Q: The target is a cysteine-rich secretory protein family protein from Chitinophagaceae: MKVAFPVTFFLLFCMSSEAAFSMDHSNPGPGPTIGLNKTVIIVNDVRKKGCKCGDTYYYAAPPLIWNEQLEKAAFEHSNDMYRRNYFSHVSPEGFKAGDRIEKAGYHWMMYGENIGMGYKNEKEMVEGWLKSPGHCKNIMNKGYKEMAVAKVGSYWTQTFGAR

The starting nanobody is: QVQLVESGGGLVQAGGSLRLSCAASGSTSGIDIMGWYRQAPGKQRELVAAIKNSGITNYGDFVKGRFTISRGNAKNTVYLQMNSLSVEDTAVYYCAAKFWLSDDVGRAYWGQGTQVTVSS

The predicted pose of the binder on its target:
């Protein structure tokens, strides 16, 4: 049996006024973390300013838009890693992020994926990924138009795409 | 770069059949998946059928067994056999070739499309 729930702590990116909670009605284990769509604002602030990824400076990139199909793919991957206790872009069956994104209905021209584990919140997650050159390159890729993020347990997945 | 050329579209009466072909040329050695997508006016592009190098296939739900994707001997050509066509199948059909650049990054190339029109 999977853990019944979730986590979550909401709040805070959705602002203090109504503080960001709605309960996820699914029950295959911990539901997705609600309110993560505000992460696009944090990512777009970085993209607007430019960023050094490892030894390479990436100039400003256009803003990304949140996408629910990319969110579904991100959730499915975080949930799978949580349920089956692995940490990889490639599932035990050999499926990659592009397979999950396609299955979610997003018929990509290009995609990217970042995964992480153990971040406390969205800001820490983005900061952590920016310190990793490969993850940072995904965040700064000018070709992406859309993104999403999902978290299940300690597992975070960020998906990017263009179509 | 990869170029995709679709052929076999056209006008057909309801209940009829068409066979679409797509040939990839250029830097094709990294292609893992080829497939067909369609877009009718005012609708979103949707998967019709895809086939991996492994032979594994995936079909859109609306296909309901009517269409079959296959790969040519050289694996840079893909075919879509469309049977029992109805007016709802009228769309531009696009070929796509998809690459895995790494475990976390991929890219696709798209053809210009071929029109399929099914008359009642």
């Amino acid at each position: 049996m999977k853990v019944a729930f979730p986590v979550t702590f909401f709040l805070l990116f959705c602002m203090s006024s109504e503080a960001a909670f709605s309960m996820d009605h699914s029950n295959p284990g911990p539901g997705p973390t609600i309110g993560l769509n505000k992460t696009v604002i944090i990512v777009n602030d970085v993209r607007k300013k430019g960023c050094k990824c490892g030894d390479t400076y990436y100039y400003a990139a256009p803003p990304l838009i949140w996408n629910e199909q990319l969110e579904k793919a991100a959730f499915e991957h975080s949930n799978d890693m949580y349920r089956r206790n692995y940490f990889s872009h490639v599932s035990p069956e050999g499926f990659k992020a592009g397979d999950r994104i396609e299955k979610a209905g997003y018929h990509w021209m290009m995609y990217g994926e970042n995964i992480g584990m153990g971040y406390k919140n969205e800001k820490e997650m983005v900061e952590g990924w920016l310190k990793s050159p490969g993850h940072c390159k995904n965040i700064m890729n000018k070709g992406y138009k859309e993104m999403a993020v999902a978290k299940v347990g300690s597992y975070w997945t960020q998906t990017f795409g263009a179509r | 770069q990869v170029q995709l050329v679709e052929s076999g579209g056209g006008l057909v009466q309801a209940g009829g059949s068409l066979r679409l072909s797509c040939a990839a040329s250029g830097s094709t050695s990294g292609i893992d998946i080829m497939g067909w997508y369609r877009q009718a006016p005012g609708k979103q592009r949707e998967l019709v059928a895809a086939i991996k190098n492994s032979g594994i296939t995936n079909y859109g739900d609306f296909v309901k067994g009517r269409f079959t994707i296959s790969r040519g001997n050289a694996k840079n050509t893909v075919y879509l056999q469309m049977n029992s066509l109805s007016v709802e199948d009228t769309a531009v059909y696009y070929c796509a070739a998809k690459f895995w650049l790494s475990d976390d990054v991929g890219r696709a190339y798209w053809g210009q499309g071929t029109q399929v029109t099914v008359s009642s």

A: The structures and binding effects discussed here, however plausible, are predictions rather than measurements.

Q: Numbering each chain sequentially, the first design puts glycine in place of Lys98 and threonine in place of Ala108, in the binder's CDR3 loop. Lys98 forms a salt bridge with target Glu102, both residues rest against target Trp108, and Ala108 shares a backbone hydrogen bond with target Met109. Does this leave binding unchanged?

A: No, predicted binding goes down, so the starting design stays. The variant has no reliable placement on the target. Losing the salt bridge may hurt, as may a branched side chain beside the paired backbones.

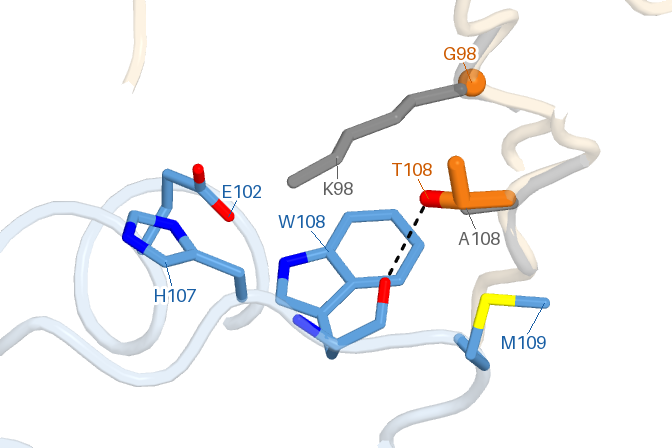
Glycine in place of Lys98 and threonine in place of Ala108 near target Glu102, Trp108 and Met109, with old side chains gray, new ones orange and target residues blue. These views use one predicted model apiece and draw its polar contacts as dashes; only those that persist from model to model count as bonds in the text.

Q: Next come arginine in place of Lys52 in CDR2 and phenylalanine in place of Arg107 in CDR3. Lys52 pairs with target Asp99, while Arg107 grazes target Trp108, Met109 and Met110. What is the predicted binding consequence?

A: Improvement. This becomes the best design so far. Binder Arg52 keeps the salt bridge, and Phe107 settles against target Met110. Arginine's broader charged group or the added hydrophobic contact could be responsible.

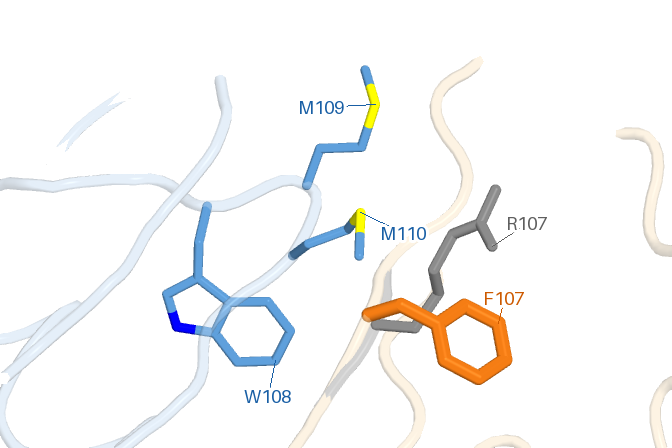
Phenylalanine in place of Arg107, beside target Trp108, Met109 and Met110.

Q: Take lysine in place of Arg52, the partner of target Asp99, with arginine in place of Gly106, whose CDR3 backbone hydrogen-bonds to that of target Tyr111. Keep or toss?

A: Toss; modelled binding worsens sharply, with no dependable pose. Lysine already makes the salt bridge in the starting design, so suspicion falls on binder position 106, where a side chain may crowd the target's strand.

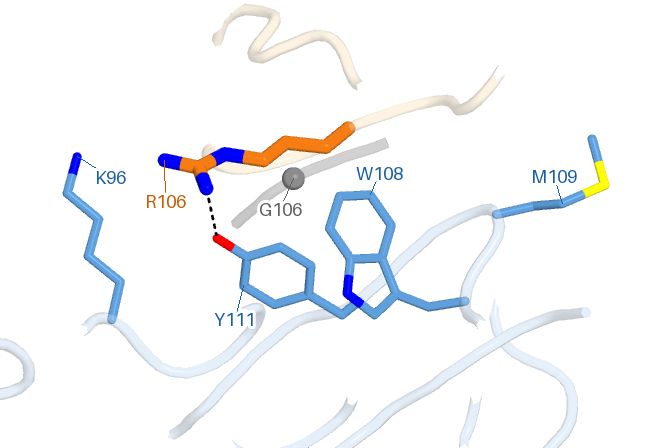
Arginine in place of Gly106, near target Lys96, Trp108, Met109 and Tyr111.

Q: Binder Lys98 meets target Glu102 and Trp108, and binder Gly106 pairs with target Tyr111. Is binding preserved with tryptophan in place of Lys98 and alanine in place of Gly106?

A: No, it is predicted to be greatly reduced, and the new contacts are uncertain. Tryptophan cannot supply the positive charge, and even alanine's methyl group might be too much where the backbones meet.

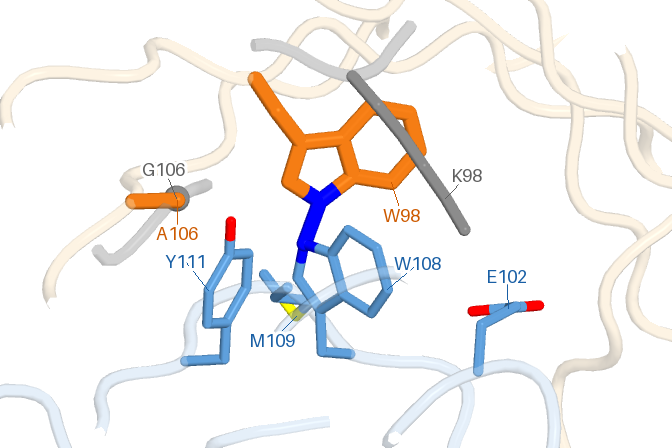
Tryptophan in place of Lys98 and alanine in place of Gly106, near target Glu102, Trp108 and Tyr111.

Q: In CDR3, Ser102 brushes target Lys96 and Tyr111, while Asp103 lies against target Val90 and forms a salt bridge with Lys96. Do valine in place of Ser102 and isoleucine in place of Asp103 leave binding unchanged?

A: No, computed binding goes far down, and no clear arrangement emerges. Two adjacent branched, hydrophobic residues may distort the loop or sit poorly in a spot suited to polar groups.

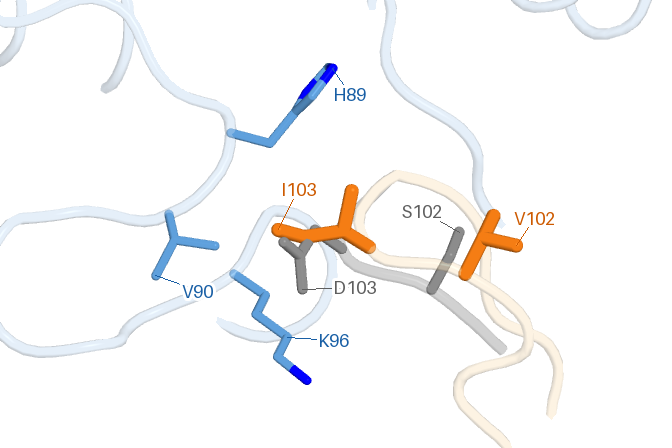
Valine in place of Ser102 and isoleucine in place of Asp103, near target His89, Val90 and Lys96.

Q: Consider arginine in place of Lys98, which pairs with target Glu102, and tryptophan in place of Phe99, a CDR3 residue that only skims target Trp108. What verdict describes the expected effect on binding?

A: Decline. The binder's position is uncertain, but keeping the positive charge is apparently not enough. Arginine may fit less well than lysine, or the larger ring may disturb the loop.

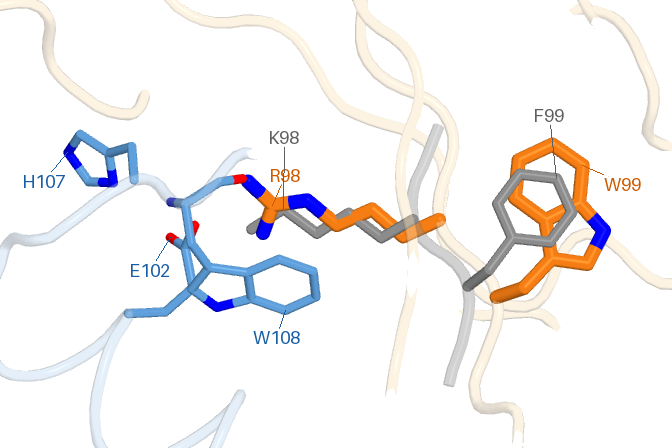
Arginine in place of Lys98 and tryptophan in place of Phe99, laid onto the earlier design's pose near target Glu102, His107 and Trp108.

Q: Asp104 in CDR3 touches target His89 and hydrogen-bonds to target Asn138 and the Glu113 backbone. Binder Gly106 pairs with target Tyr111. Histidine in place of Asp104 and phenylalanine in place of Gly106: keep or toss?

A: Toss; predicted binding is much worse, without a trustworthy pose. Both original residues make backbone bonds to the same target strand, so bulky rings could pry the loop away at two points.

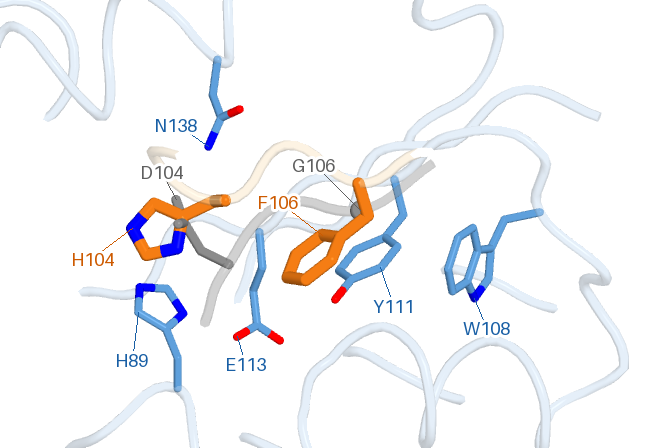
Histidine in place of Asp104 and phenylalanine in place of Gly106, near target His89, Tyr111, Glu113 and Asn138.

Q: Is binding preserved with tyrosine in place of both Gly106 and Phe107, the binder residues that contact target Tyr111 and Met110 respectively?

A: No, it falls steeply in the prediction, and the contacts cannot be assigned. Binder position 107 gains only a hydroxyl while 106 gains a whole ring, making the loss of glycine the likelier cause.

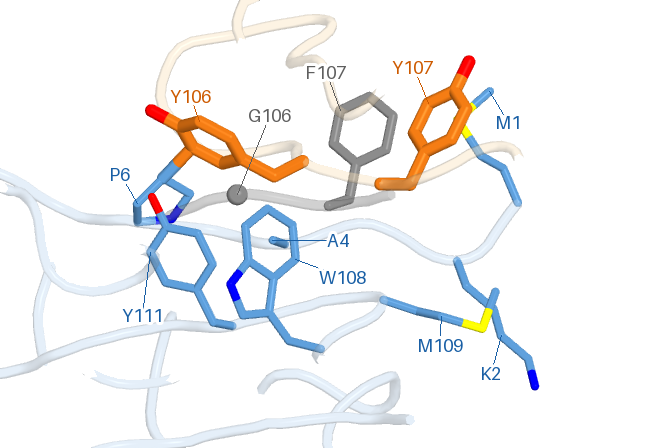
Tyrosine in place of Gly106 and Phe107, with target residues including Trp108, Met109 and Tyr111.

Q: Trp100 in CDR3 nestles among target Lys96, Gly98, Asp99, Trp108 and Tyr111, and binder Asp103 has its salt bridge to that lysine. Do phenylalanine in place of Trp100 and arginine in place of Asp103 leave binding unchanged?

A: No, predicted binding goes up greatly, making this the best design so far. Phe100 retains those contacts except the one with target Asp99. Arg103 gives up the salt bridge but hydrogen-bonds to target Ser88 and still rests on Val90. The smaller ring may fit more comfortably, or arginine's reach may help; neither substitution can be credited alone.

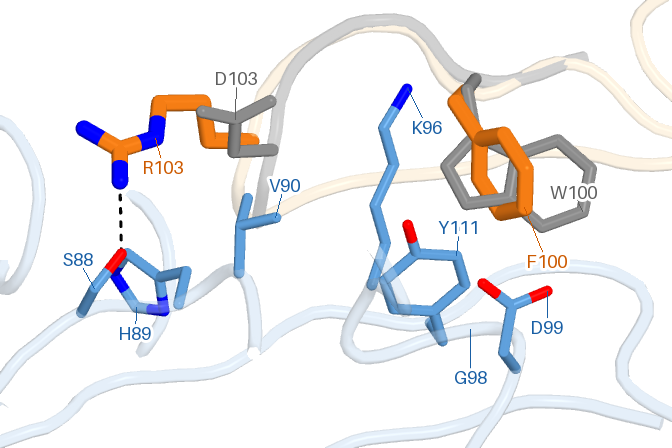
Phenylalanine in place of Trp100 and arginine in place of Asp103, near target Ser88, Val90, Lys96 and Tyr111.

Q: Now take serine in place of Arg52, which pairs with target Asp99, and isoleucine in place of Val105, a CDR3 residue lightly touching target Tyr111, Gly112, Asn138 and Tyr144. The modelled binding consequence?

A: Decline. It is a large one. Binder Ser52 makes no lasting target contact, whereas Ile105 keeps the same light contacts as valine. The missing salt bridge is the most plausible explanation.

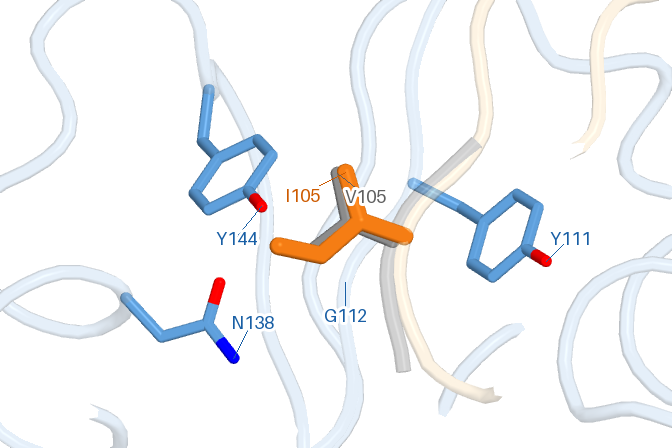
Isoleucine in place of Val105, near target Tyr111, Gly112, Asn138 and Tyr144.

Q: Binder Arg52 pairs with target Asp99, and binder Phe100 sits against target Lys96, Gly98, Trp108 and Tyr111. Leucine in place of Arg52 and serine in place of Phe100: keep or toss?

A: Toss; binding is expected to worsen severely, and no convincing complex emerges. Leucine cannot pair with a charge and serine cannot cover a ring's surface, so two supports probably disappear together.

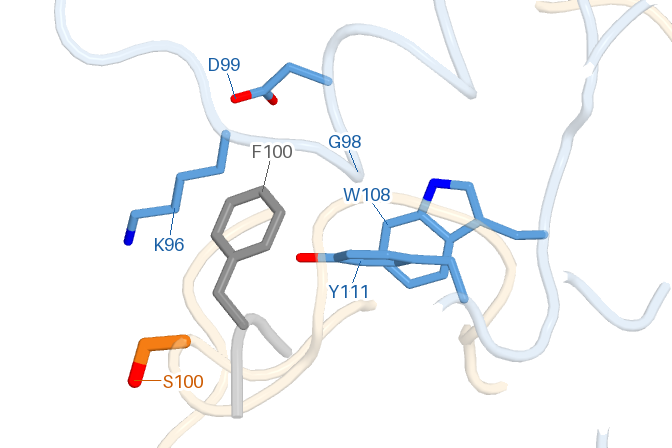
Serine in place of Phe100, laid onto the earlier design's pose near target Lys96, Gly98, Trp108 and Tyr111.

Q: Asn58 in CDR2 has no consistent target contact, while binder Phe107 now leans on target Met109 and Met110. Is binding preserved with glutamate in place of Asn58 and arginine in place of Phe107?

A: Preserved and improved, by prediction, so this becomes the best design so far. Glu58 also lacks a steady partner, and the restored Arg107 only grazes target Trp108, Met109 and Met110. The contacts do not explain the gain, though they suggest that an aromatic ring at binder position 107 is dispensable.

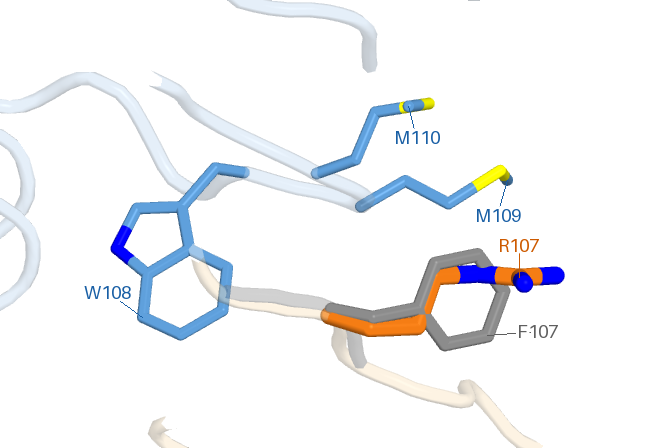
Arginine in place of Phe107, beside target Trp108, Met109 and Met110.

Q: Binder Asp104 engages target His89, Glu113 and Asn138, and binder Ala108 lies along target Trp108 and Met109. Do serine in place of Asp104 and leucine in place of Ala108 leave binding unchanged?

A: No, computed binding drops a long way, leaving the pose in doubt. Serine may be too short to reach target Asn138, and leucine may be too large to let the backbones pair.

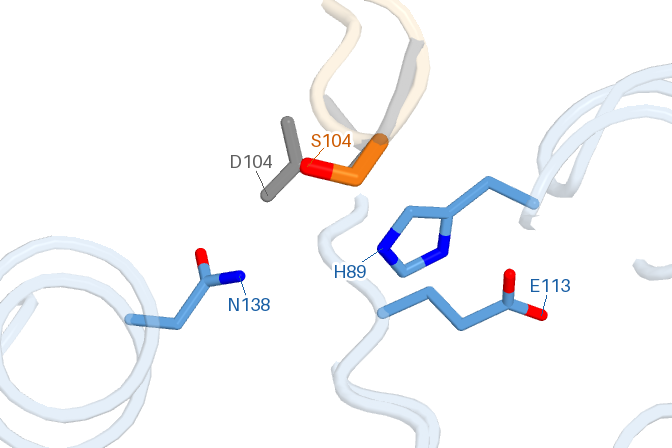
Serine in place of Asp104, near target His89, Glu113 and Asn138.

Q: Suppose the best design so far receives glycine in place of Lys98 and threonine in place of Ala108, which still contact target Glu102 and Met109 respectively. A verdict on the predicted effect on binding?

A: Decline. This time it is large, and again the placement is unreliable. The gains elsewhere apparently cannot make up for a lost salt bridge, possible crowding at the strand, or both.

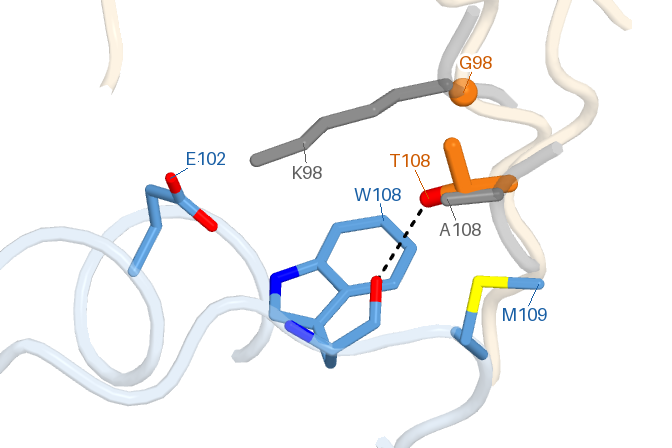
Glycine in place of Lys98 and threonine in place of Ala108, near target Glu102, Trp108 and Met109.

Q: Binder Phe100 covers the patch around target Gly98 and Trp108, and binder Gly106 bonds to the backbone of target Tyr111. Glutamate in place of Phe100 and phenylalanine in place of Gly106: keep or toss?

A: Toss; modelled binding is far weaker, with no settled pose. Glutamate would trade ring packing for a negative charge near target Asp99, while phenylalanine probably obstructs the strand pairing.

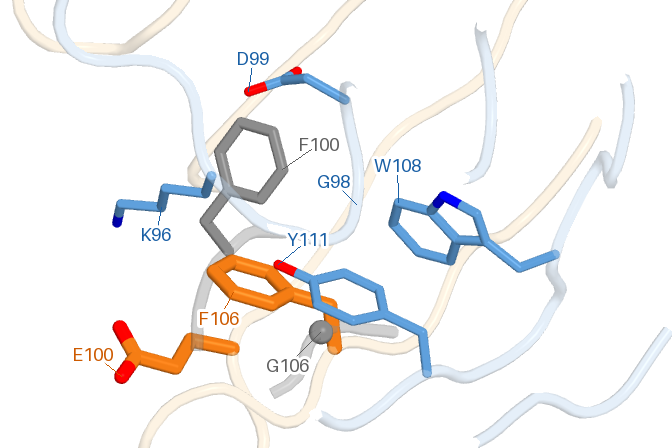
Glutamate in place of Phe100 and phenylalanine in place of Gly106, near target Lys96, Asp99, Trp108 and Tyr111.

Q: Binder Phe99 and Arg107 both brush target Trp108, and Arg107 also skims target Met109 and Met110. Is binding preserved with tyrosine in place of Phe99 and proline in place of Arg107?

A: No, it is predicted to be much reduced, and the new contacts are unclear. Proline restricts the backbone and could misalign the flanking binder residues, Gly106 and Ala108, which both bond to the target. Tyrosine's hydroxyl may also contribute.

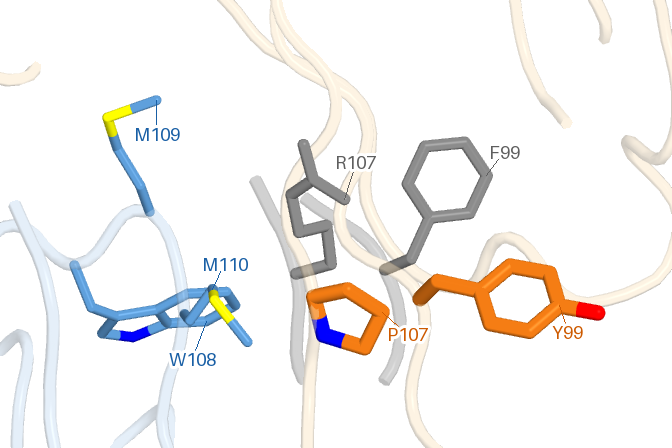
Tyrosine in place of Phe99 and proline in place of Arg107, near target Trp108, Met109 and Met110.

Q: Ile33 in CDR1 just reaches target Asp99, the salt-bridge partner of binder Arg52. Do asparagine in place of Ile33 and tyrosine in place of Arg52 leave binding unchanged?

A: No, expected binding goes down sharply. Asn33 makes no stable contact, and Tyr52 only grazes target Asp99. Elsewhere, binder Phe100 gains contact with Asp99 and binder Val105 gains a backbone hydrogen bond to target Tyr111, while framework Trp110 loses its bond to the backbone of target Trp108. The lost salt bridge probably outweighs the gains.

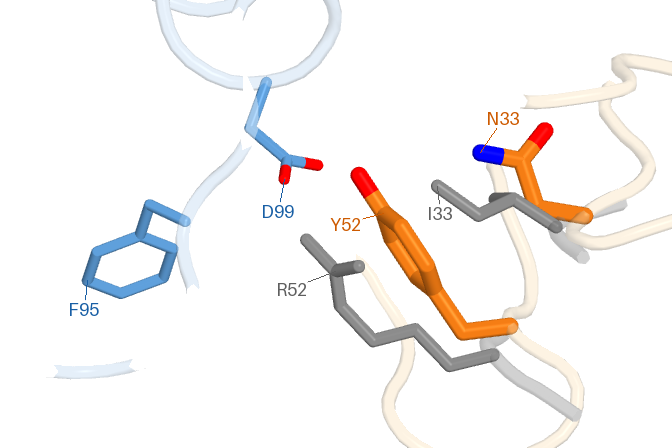
Asparagine in place of Ile33 and tyrosine in place of Arg52, near target Phe95 and Asp99.

Q: Which design comes out best overall?

A: The one carrying Arg52, Glu58, Phe100 and Arg103, which has a confidently modelled interface and is predicted to bind far better than the start: QVQLVESGGGLVQAGGSLRLSCAASGSTSGIDIMGWYRQAPGKQRELVAAIRNSGITEYGDFVKGRFTISRGNAKNTVYLQMNSLSVEDTAVYYCAAKFFLSRDVGRAYWGQGTQVTVSS

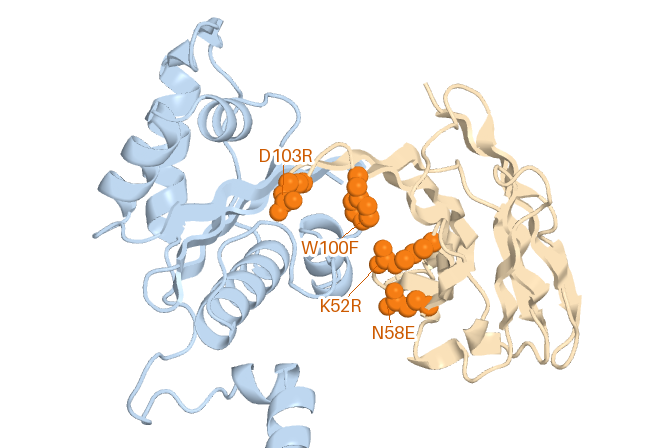
The whole final complex, with the target pale blue, the binder pale orange and side chains that differ from the start as orange spheres.

Q: What does this target want from a binder?

A: The predictions favor a CDR3 that lies along the target's strand, with binder Asp104, Gly106 and Ala108 making backbone bonds to target Glu113, Tyr111 and Met109. That suggests keeping aspartate at 104, which also reaches target Asn138, glycine at 106 and a small residue at 108.

They also favor positive charges facing the target's acidic helix, with binder Arg52 opposite Asp99 and binder Lys98 opposite Glu102. An aromatic ring suits binder position 100, and phenylalanine there does best in company with arginine at 103. Framework Tyr37, Arg45 and Trp110 complete the interface around target His107, while binder position 107 accepts arginine or phenylalanine.

The predictions disfavor a side chain at binder position 106, an uncharged residue at 52, replacing Lys98, serine or glutamate at 100, a hydrophobic pair at 102 and 103, and proline at 107. Because the substitutions all come in pairs, each preference at a single position remains an inference.